How does a small protein grip a surface made mostly of loops? This site on a minor tail protein is rich in glycine, proline and alanine, so it offers few large side chains to hold. Here a 63-residue minibinder is varied step by step, and each variant is compared with the baseline, the best design up to that point. Every complex is a computer model, and every outcome is a prediction rather than a measurement.

The target: MALDTLTFHSAASALLDCVCAELDELYDPQATAPLMGCPCRKMVIAGQAAADGCDGGCSRPGTGEFPGQLTVGVQRIYSTDRQQFPRELTVARDGRNCGMPVSLAVQLNVTVFRCAPLPTDGGCPPTPAELSASALQTHADMAAVNRGVLCCFGSDSTRPNGRRYVLGATTPLGPQGGCVGFSTLVTVDLTSL

The starting binder: GKIKEAFIRIYHRDENGKLHLVYQEHFPESSYYNTLEALEAITERFKRIFPRLDVKLEIIYEN

Structure prediction before any mutation:
């Protein structure tokens, strides 16, 4: 049945990979002030994402890897069907045994954290330029996540079995623990699997 | 009580003793870090990074 544990994990893993690829496209090493690519700390998680990866970056020297964190987690799983998606079914199911098919949607939470600008050792607050650069990176990350969702789950004439999905809200997060970032919700139809 | 929200604020103290806020973090109710242990750990790390600044932790508890 397409509604087992591997189905939820597979959707999250695919989205992680799609998003990381789009984040990497932001990085242009020839630019004067290049945007960062995909964080080297990336994973599918259980539960809520902790703000992490902002305490000095990844420890792998010489790789060009970027500090921060990319996660995909399952926010919720709910009953739906082909005609109701993305709406949750609120009527009781008439199932009497564990073998009955279950029509589900999964809501995925994509979270990206980057290092927040910090005060100087001498106690000066982050400068407007530092704050603006942080905002630019964050907004570029948001756009890359949107592209990643579209490229991962979108359908076209060459991919007739693409998944239905709803791109949900993006919510800014932080600073927390020296990280700033955002969360984007994506609801994916599993009833067509 | 249960922690409702928290703030970590970092100040520069001038020659007259007046505090000037230079950085702040807000931890809303949904924050992963809303335990005393986590908030104190972050506060202590900032105190180590900025030994000459005033780092203050404020915790707001539920009723």
């Amino acid at each position: 049945m397409a509604l087992d544990t591997l189905t939820f994990h597979s959707a999250a893993s695919a989205l992680l990979d799609c998003v990381c690829a789009e984040l990497d496209e932001l990085y242009d090493p020839q630019a004067t002030a290049p945007l960062m690519g995909c964080p080297c700390r990336k994973m599918v998680i259980a539960g809520q994402a902790a703000a992490d990866g902002c305490d000095g970056g990844c420890s792998r020297p010489g790789t060009g890897e970027f500090p921060g964190q990319l996660t995909v987690g399952v926010q919720r799983i709910y009953s739906t069907d082909r005609q109701q998606f993305p709406r949750e079914l609120t009527v009781a199911r008439d199932g009497r045994n564990c073998g009955m098919p279950v029509s589900l949607a999964v809501q995925l939470n994509v979270t990206v954290f980057r290092c927040a600008p910090l005060p100087t050792d001498g106690g000066c607050p982050p400068t407007p330029a530092e704050l603006s650069a942080s905002a630019l990176q964050t907004h570029a990350d948001m756009a890359a996540v949107n592209r990643g969702v579209l490229c991962c789950f979108g359908s076209d004439s060459t991919r007739p079995n693409g998944r239905r999905y709803v791109l949900g809200a993006t919510t800014p997060l932080g600073p927390q623990g020296g990280c700033v970032g955002f969360s984007t919700l994506v609801t994916v139809d599993l009833t067509s699997l | 009580g249960k922690i409702k929200e928290a703030f970590i604020r970092i100040y520069h103290r001038d020659e007259n003793g007046k505090l000037h806020l230079v950085y702040q973090e807000h931890f809303p109710e949904s924050s992963y870090y809303n335990t005393l242990e986590a908030l104190e750990a972050i506060t202590e790390r900032f105190k180590r990074i900025f030994p000459r600044l005033d780092v203050k932790l404020e915790i707001i508890y539920e009723n």

## Step 1: Glu25 to Lys, Leu53 to Asp

Glu25, on the binder's second strand, lies against target Pro175, Gln176 and Gly177 and hydrogen-bonds to the backbone of Gly177 and Gly178. Leu53, in a binder loop, touches target Gly123. Would swapping them for Lys and Asp hurt binding?

Yes, predicted binding suffers, and the baseline stays. The variant cannot be placed reliably on the target. Lysine cannot accept backbone hydrogen bonds as glutamate does, and aspartate puts charge at a nonpolar contact, so either could be responsible.

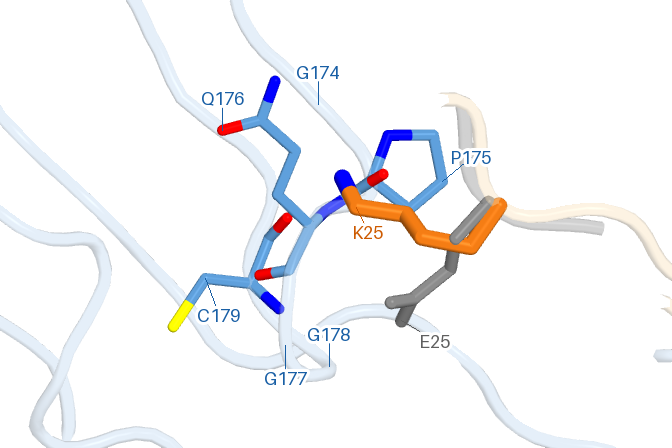
Glu25 to Lys, overlaid on the earlier pose, with the old side chain gray, the new one orange and target Gly174 through Cys179 blue. The close-ups each come from a single predicted structure, whose polar contacts are dashed; the text goes by what most predictions agree on, which may be fewer bonds.

## Step 2: Phe27 to Tyr

Further along that strand, Phe27 rests on target Gln176. Does tyrosine undermine what the baseline does well?

No, it is predicted to build on it, and Tyr27 is carried forward. The ring keeps its contact and adds a hydrogen bond to the target's Gly177 backbone, while binder Ser31 gains one to Gln176. The added hydroxyl probably helps fasten this loop.

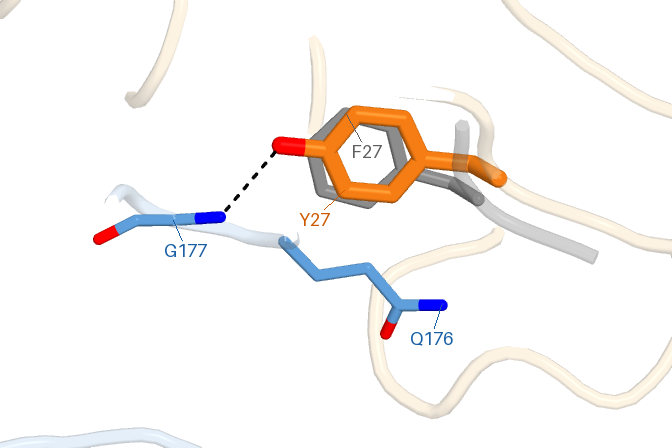
Phe27 to Tyr, beside target Gln176 and Gly177.

## Step 3: Val22 to Lys

The binder's Val22, also on the second strand, sits against target Pro119 and Pro125. Does lysine help or hurt?

It hurts in the model, so valine stays. Lys22 keeps Pro119 but trades Pro125 for Gly123. Binder residues 50 to 52 pick up target Asp121, while Ser31 loses its hydrogen bond. A compact, nonpolar side chain seems better suited to the proline rings.

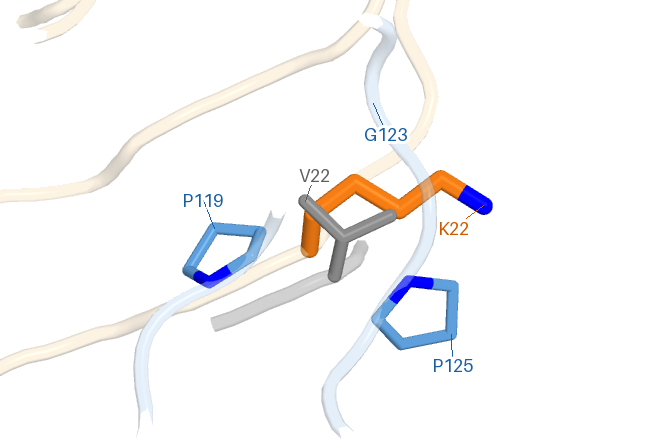
Val22 to Lys, with target Pro119, Gly123 and Pro125.

## Step 4: Tyr33 to Lys

Tyr33, in a binder loop, touches target Ala51 and hydrogen-bonds to its backbone. Would you agree that lysine here makes a better binder?

The prediction has them about equal, and the baseline is unchanged. Lys33 only grazes Ala51, which suggests that tyrosine's contacts bring little net benefit.

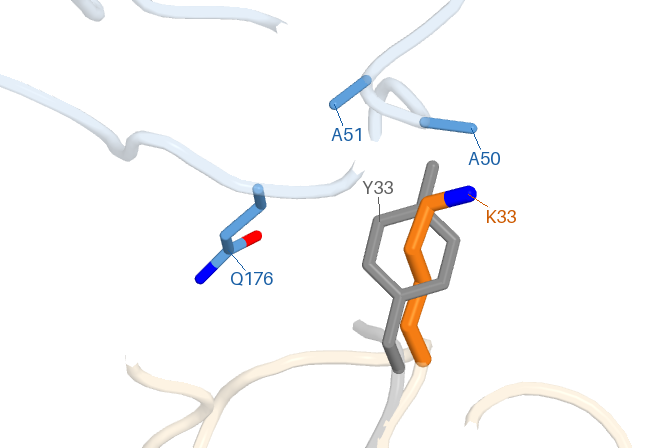
Tyr33 to Lys, near target Ala50, Ala51 and Gln176.

## Step 5: Tyr32 to Pro, Ile49 to Lys

The binder's loop residue Tyr32 leans on target Ala50, and Ile49, on its helix, just brushes target Asp121. Before proline and lysine go on an order sheet, do they cost any binding?

No, predicted binding improves, and both join the baseline. Pro32 lightly touches target Gln48, Ala49, Ala50 and Gln176, while Lys49 lies against target Leu118. Proline may stiffen the loop, and lysine's hydrocarbon stem may cover the leucine, but their contributions cannot be separated.

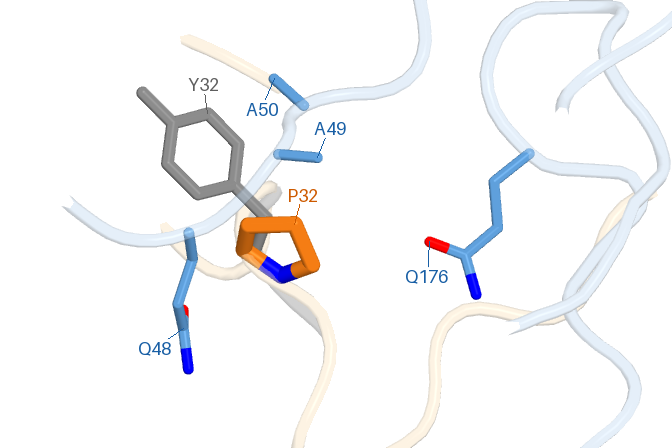
Tyr32 to Pro, with target Gln48, Ala49, Ala50 and Gln176.

## Step 6: Tyr27 to Phe, Phe50 to Arg

Binder Tyr27 holds target Gln176 and Gly177, while the loop residue Phe50 covers target Leu118, Pro119 and Thr120. Do Phe at 27 and Arg at 50 undermine the baseline?

Yes, severely, according to the model, and neither is kept. No dependable pose emerges. The pair removes a useful hydroxyl and brings charge to a largely nonpolar patch, and both changes may contribute.

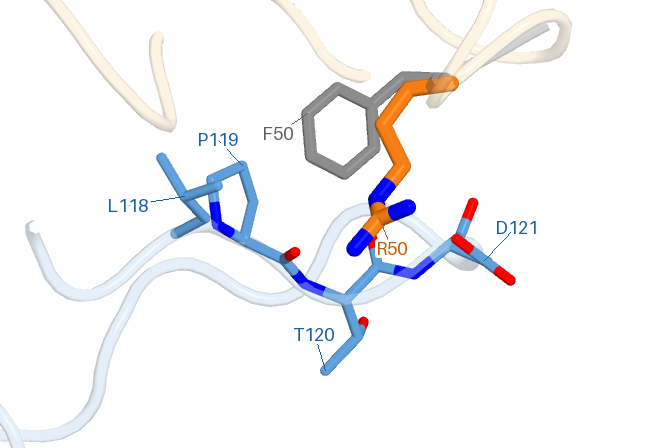
Phe50 to Arg, overlaid on the earlier pose beside target Leu118 through Asp121.

## Step 7: Tyr33 to Leu

In the current baseline, Tyr33 touches target Ala50, Ala51 and Gln176 and still hydrogen-bonds to Ala51. Is leucine a help or a hindrance?

It helps predicted binding, and Leu33 enters the baseline. It fits against both alanines without the hydrogen bond, and binder Pro32 settles onto target Gln48. Since lysine merely matched tyrosine, the gain plausibly comes from a snugger nonpolar fit.

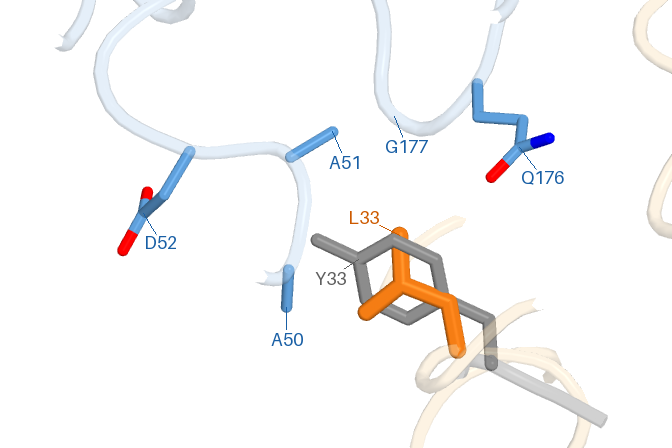
Tyr33 to Leu, with target Ala50, Ala51, Asp52, Gln176 and Gly177.

## Step 8: Val22 to Glu

Binder Val22 still meets target Pro119 and Pro125. Suppose someone claims that glutamate binds better: does the claim hold?

No, the variant is predicted to bind far worse and is dropped. Glu22 reaches both prolines and Gly123, but partly burying a carboxylate there probably costs too much hydration. Both signs of charge have now fared worse than valine.

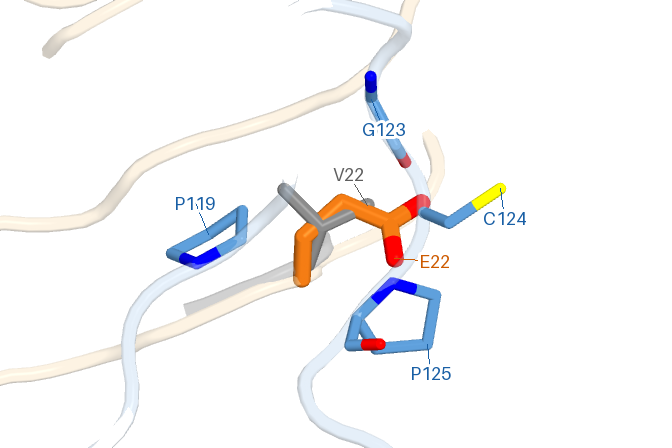
Val22 to Glu, beside target Pro119, Gly123, Cys124 and Pro125.

## Step 9: Phe46 to Leu, Phe50 to Asn

Phe46, on the binder's helix, skims target Leu118 and Gly178, while Phe50 covers Leu118 through Thr120. Would ordering Leu and Asn in their place mean weaker binding?

Yes, much weaker in the prediction, so both rings stay. Leu46 only grazes Leu118, and Asn50 scarcely reaches Pro119, Thr120 and Asp121. Despite new contacts elsewhere, binder Arg45 loses its salt bridge to target Asp55, and Lys49 leaves Leu118. Lost hydrophobic packing is a likely cause, though neither substitution is tested alone.

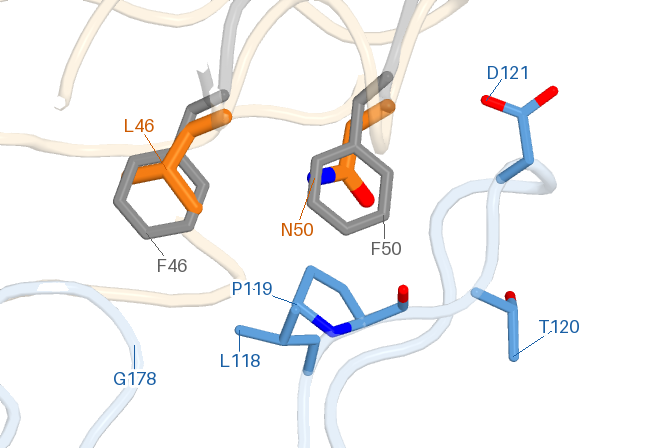
Phe50 to Asn and Phe46 to Leu, with target Leu118 through Asp121 and Gly178.

## Step 10: Ile42 to Met

Ile42, on the binder's helix, rests against target Gly177. Does methionine undercut that arrangement?

No, it keeps pace in the model, and isoleucine remains. Met42 makes the same contact, although binder Glu25 no longer packs against Gly177. Either nonpolar side chain appears able to cover the glycine.

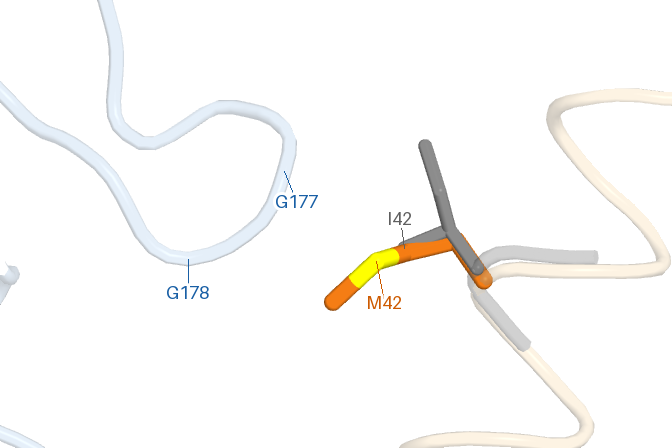
Ile42 to Met, near target Gly177 and Gly178.

## Step 11: Ser30 to Val

Ser30, in a binder loop, hydrogen-bonds through its backbone to target Gln48. Does valine help or hurt?

It hurts predicted binding and is set aside. Val30 has no lasting target contact, and the binder also loses Ser31's bond to Gln176, Pro32's contact with Ala50 and Arg45's packing against Asp55. Branched valine may favor a different loop shape, disturbing its neighbors.

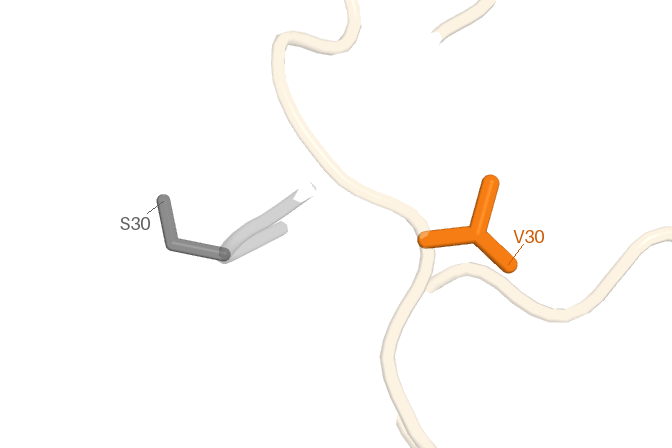
Ser30 to Val, with the old binder overlaid on the new pose and no target residue near enough to draw.

## Step 12: Tyr27 to His, Lys49 to Thr

Binder Tyr27 engages target Gln176 and Gly177, and Lys49 lies on target Leu118. Is it fair to call the His and Thr variant a better binder?

No, its computed binding is worse, and the baseline holds. His27 keeps Gln176 but lacks the Gly177 hydrogen bond, while Thr49 only brushes Asp121. Ser31's hydrogen bond and Arg45's salt bridge also disappear. Shorter reach at either position could explain the decline.

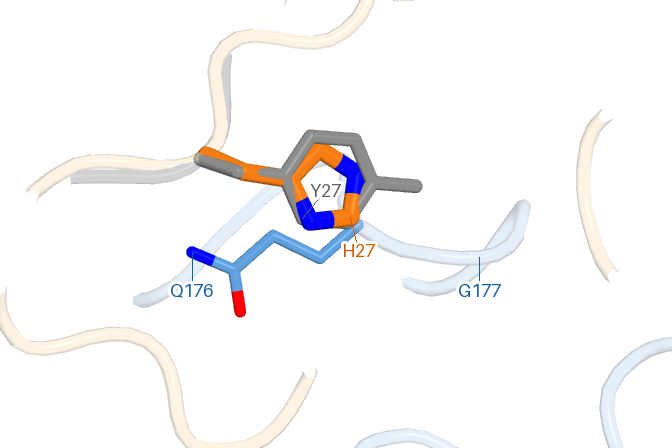
Tyr27 to His, beside target Gln176 and Gly177.

## Step 13: His12 to Tyr

His12, on the binder's first strand, touches target Gly123. If tyrosine goes on the order sheet, does binding suffer?

No, the predicted effect is essentially neutral, and histidine stays. Tyr12 meets the same glycine, so the larger ring apparently adds little.

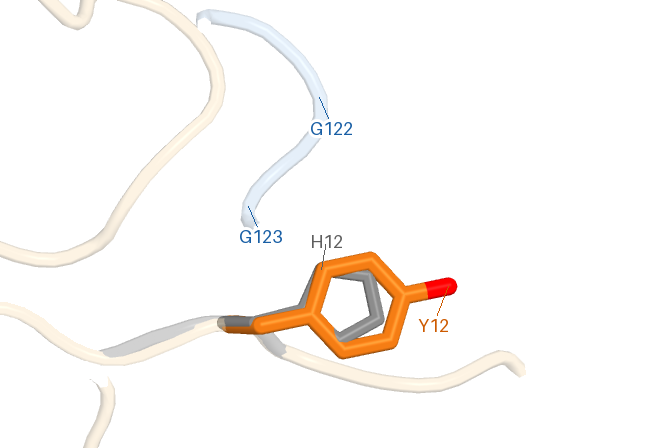
His12 to Tyr, with target Gly122 and Gly123.

## Step 14: Phe46 to Ala

Binder Phe46 makes only glancing contact with target Leu118 and Gly178. Does trimming it to alanine undermine the baseline?

Yes, modelled binding weakens, so phenylalanine is retained. Ala46 makes no consistent target contact, Ile42 leaves Gly177, and Arg45 stops packing against Asp55. The ring may brace these neighbors on the helix.

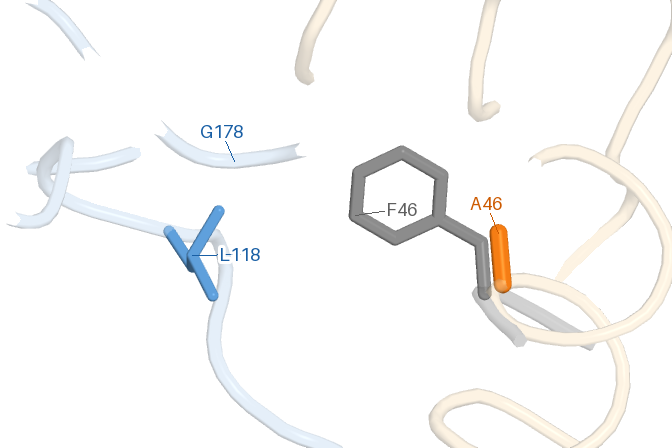
Phe46 to Ala, near target Leu118 and Gly178.

## Step 15: His12 to Lys

Binder His12 still rests on target Gly123. The claim is that lysine improves on it: agree or disagree?

Disagree, since the two are predicted to be about equal, and the baseline stands. Lys12 keeps the contact and adds a hydrogen bond to the target's Gly122 backbone, which may simply replace one with water.

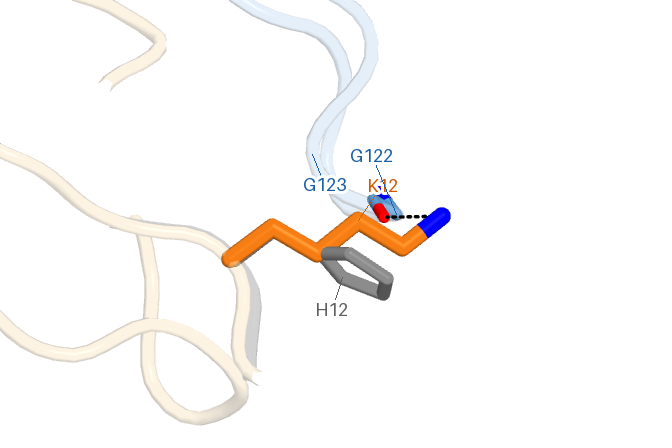
His12 to Lys, beside target Gly122 and Gly123.

## What the predictions favor

The best design is the baseline from step 7, carrying Tyr27, Pro32, Leu33 and Lys49. It is predicted to bind far better than the start, and its interface is modelled with confidence.

Its sequence: GKIKEAFIRIYHRDENGKLHLVYQEHYPESSPLNTLEALEAITERFKRKFPRLDVKLEIIYEN

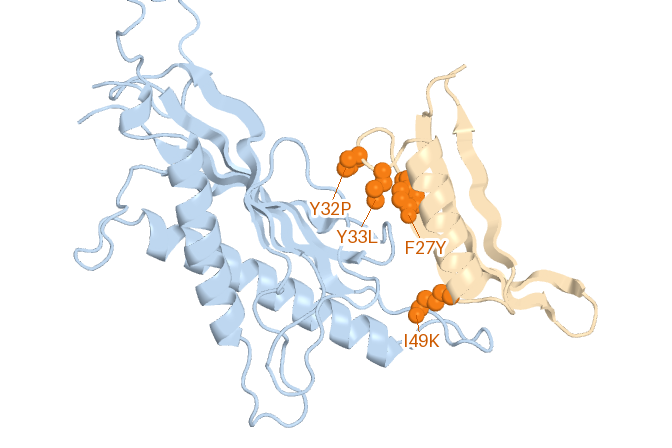
The final complex, with the target pale blue, the binder pale orange and side chains that differ from the start as orange spheres.

Around the target's Leu118, Pro119 and Pro125, the predictions favor nonpolar cover, supplied by binder Val22, Tyr23 and Phe50. Along the target's Gln176 to Gly178, they favor hydrogen-bond partners that reach the backbone: Glu25, Tyr27 and Arg45, which also pairs with target Asp55. Of those three, only Tyr27 has its benefit isolated. Against target Ala50 and Ala51, leucine is the best residue tried at binder position 33.

Binder positions 12 and 42 tolerate the alternatives tried, while Ser30 and the bulky Phe46 are worth keeping, as is the pair Pro32 and Lys49. The models argue against charge at 22, valine at 30 and alanine at 46. Less directly, paired substitutions warn against reversing the charge at 25 or placing polar side chains at 50 and 53.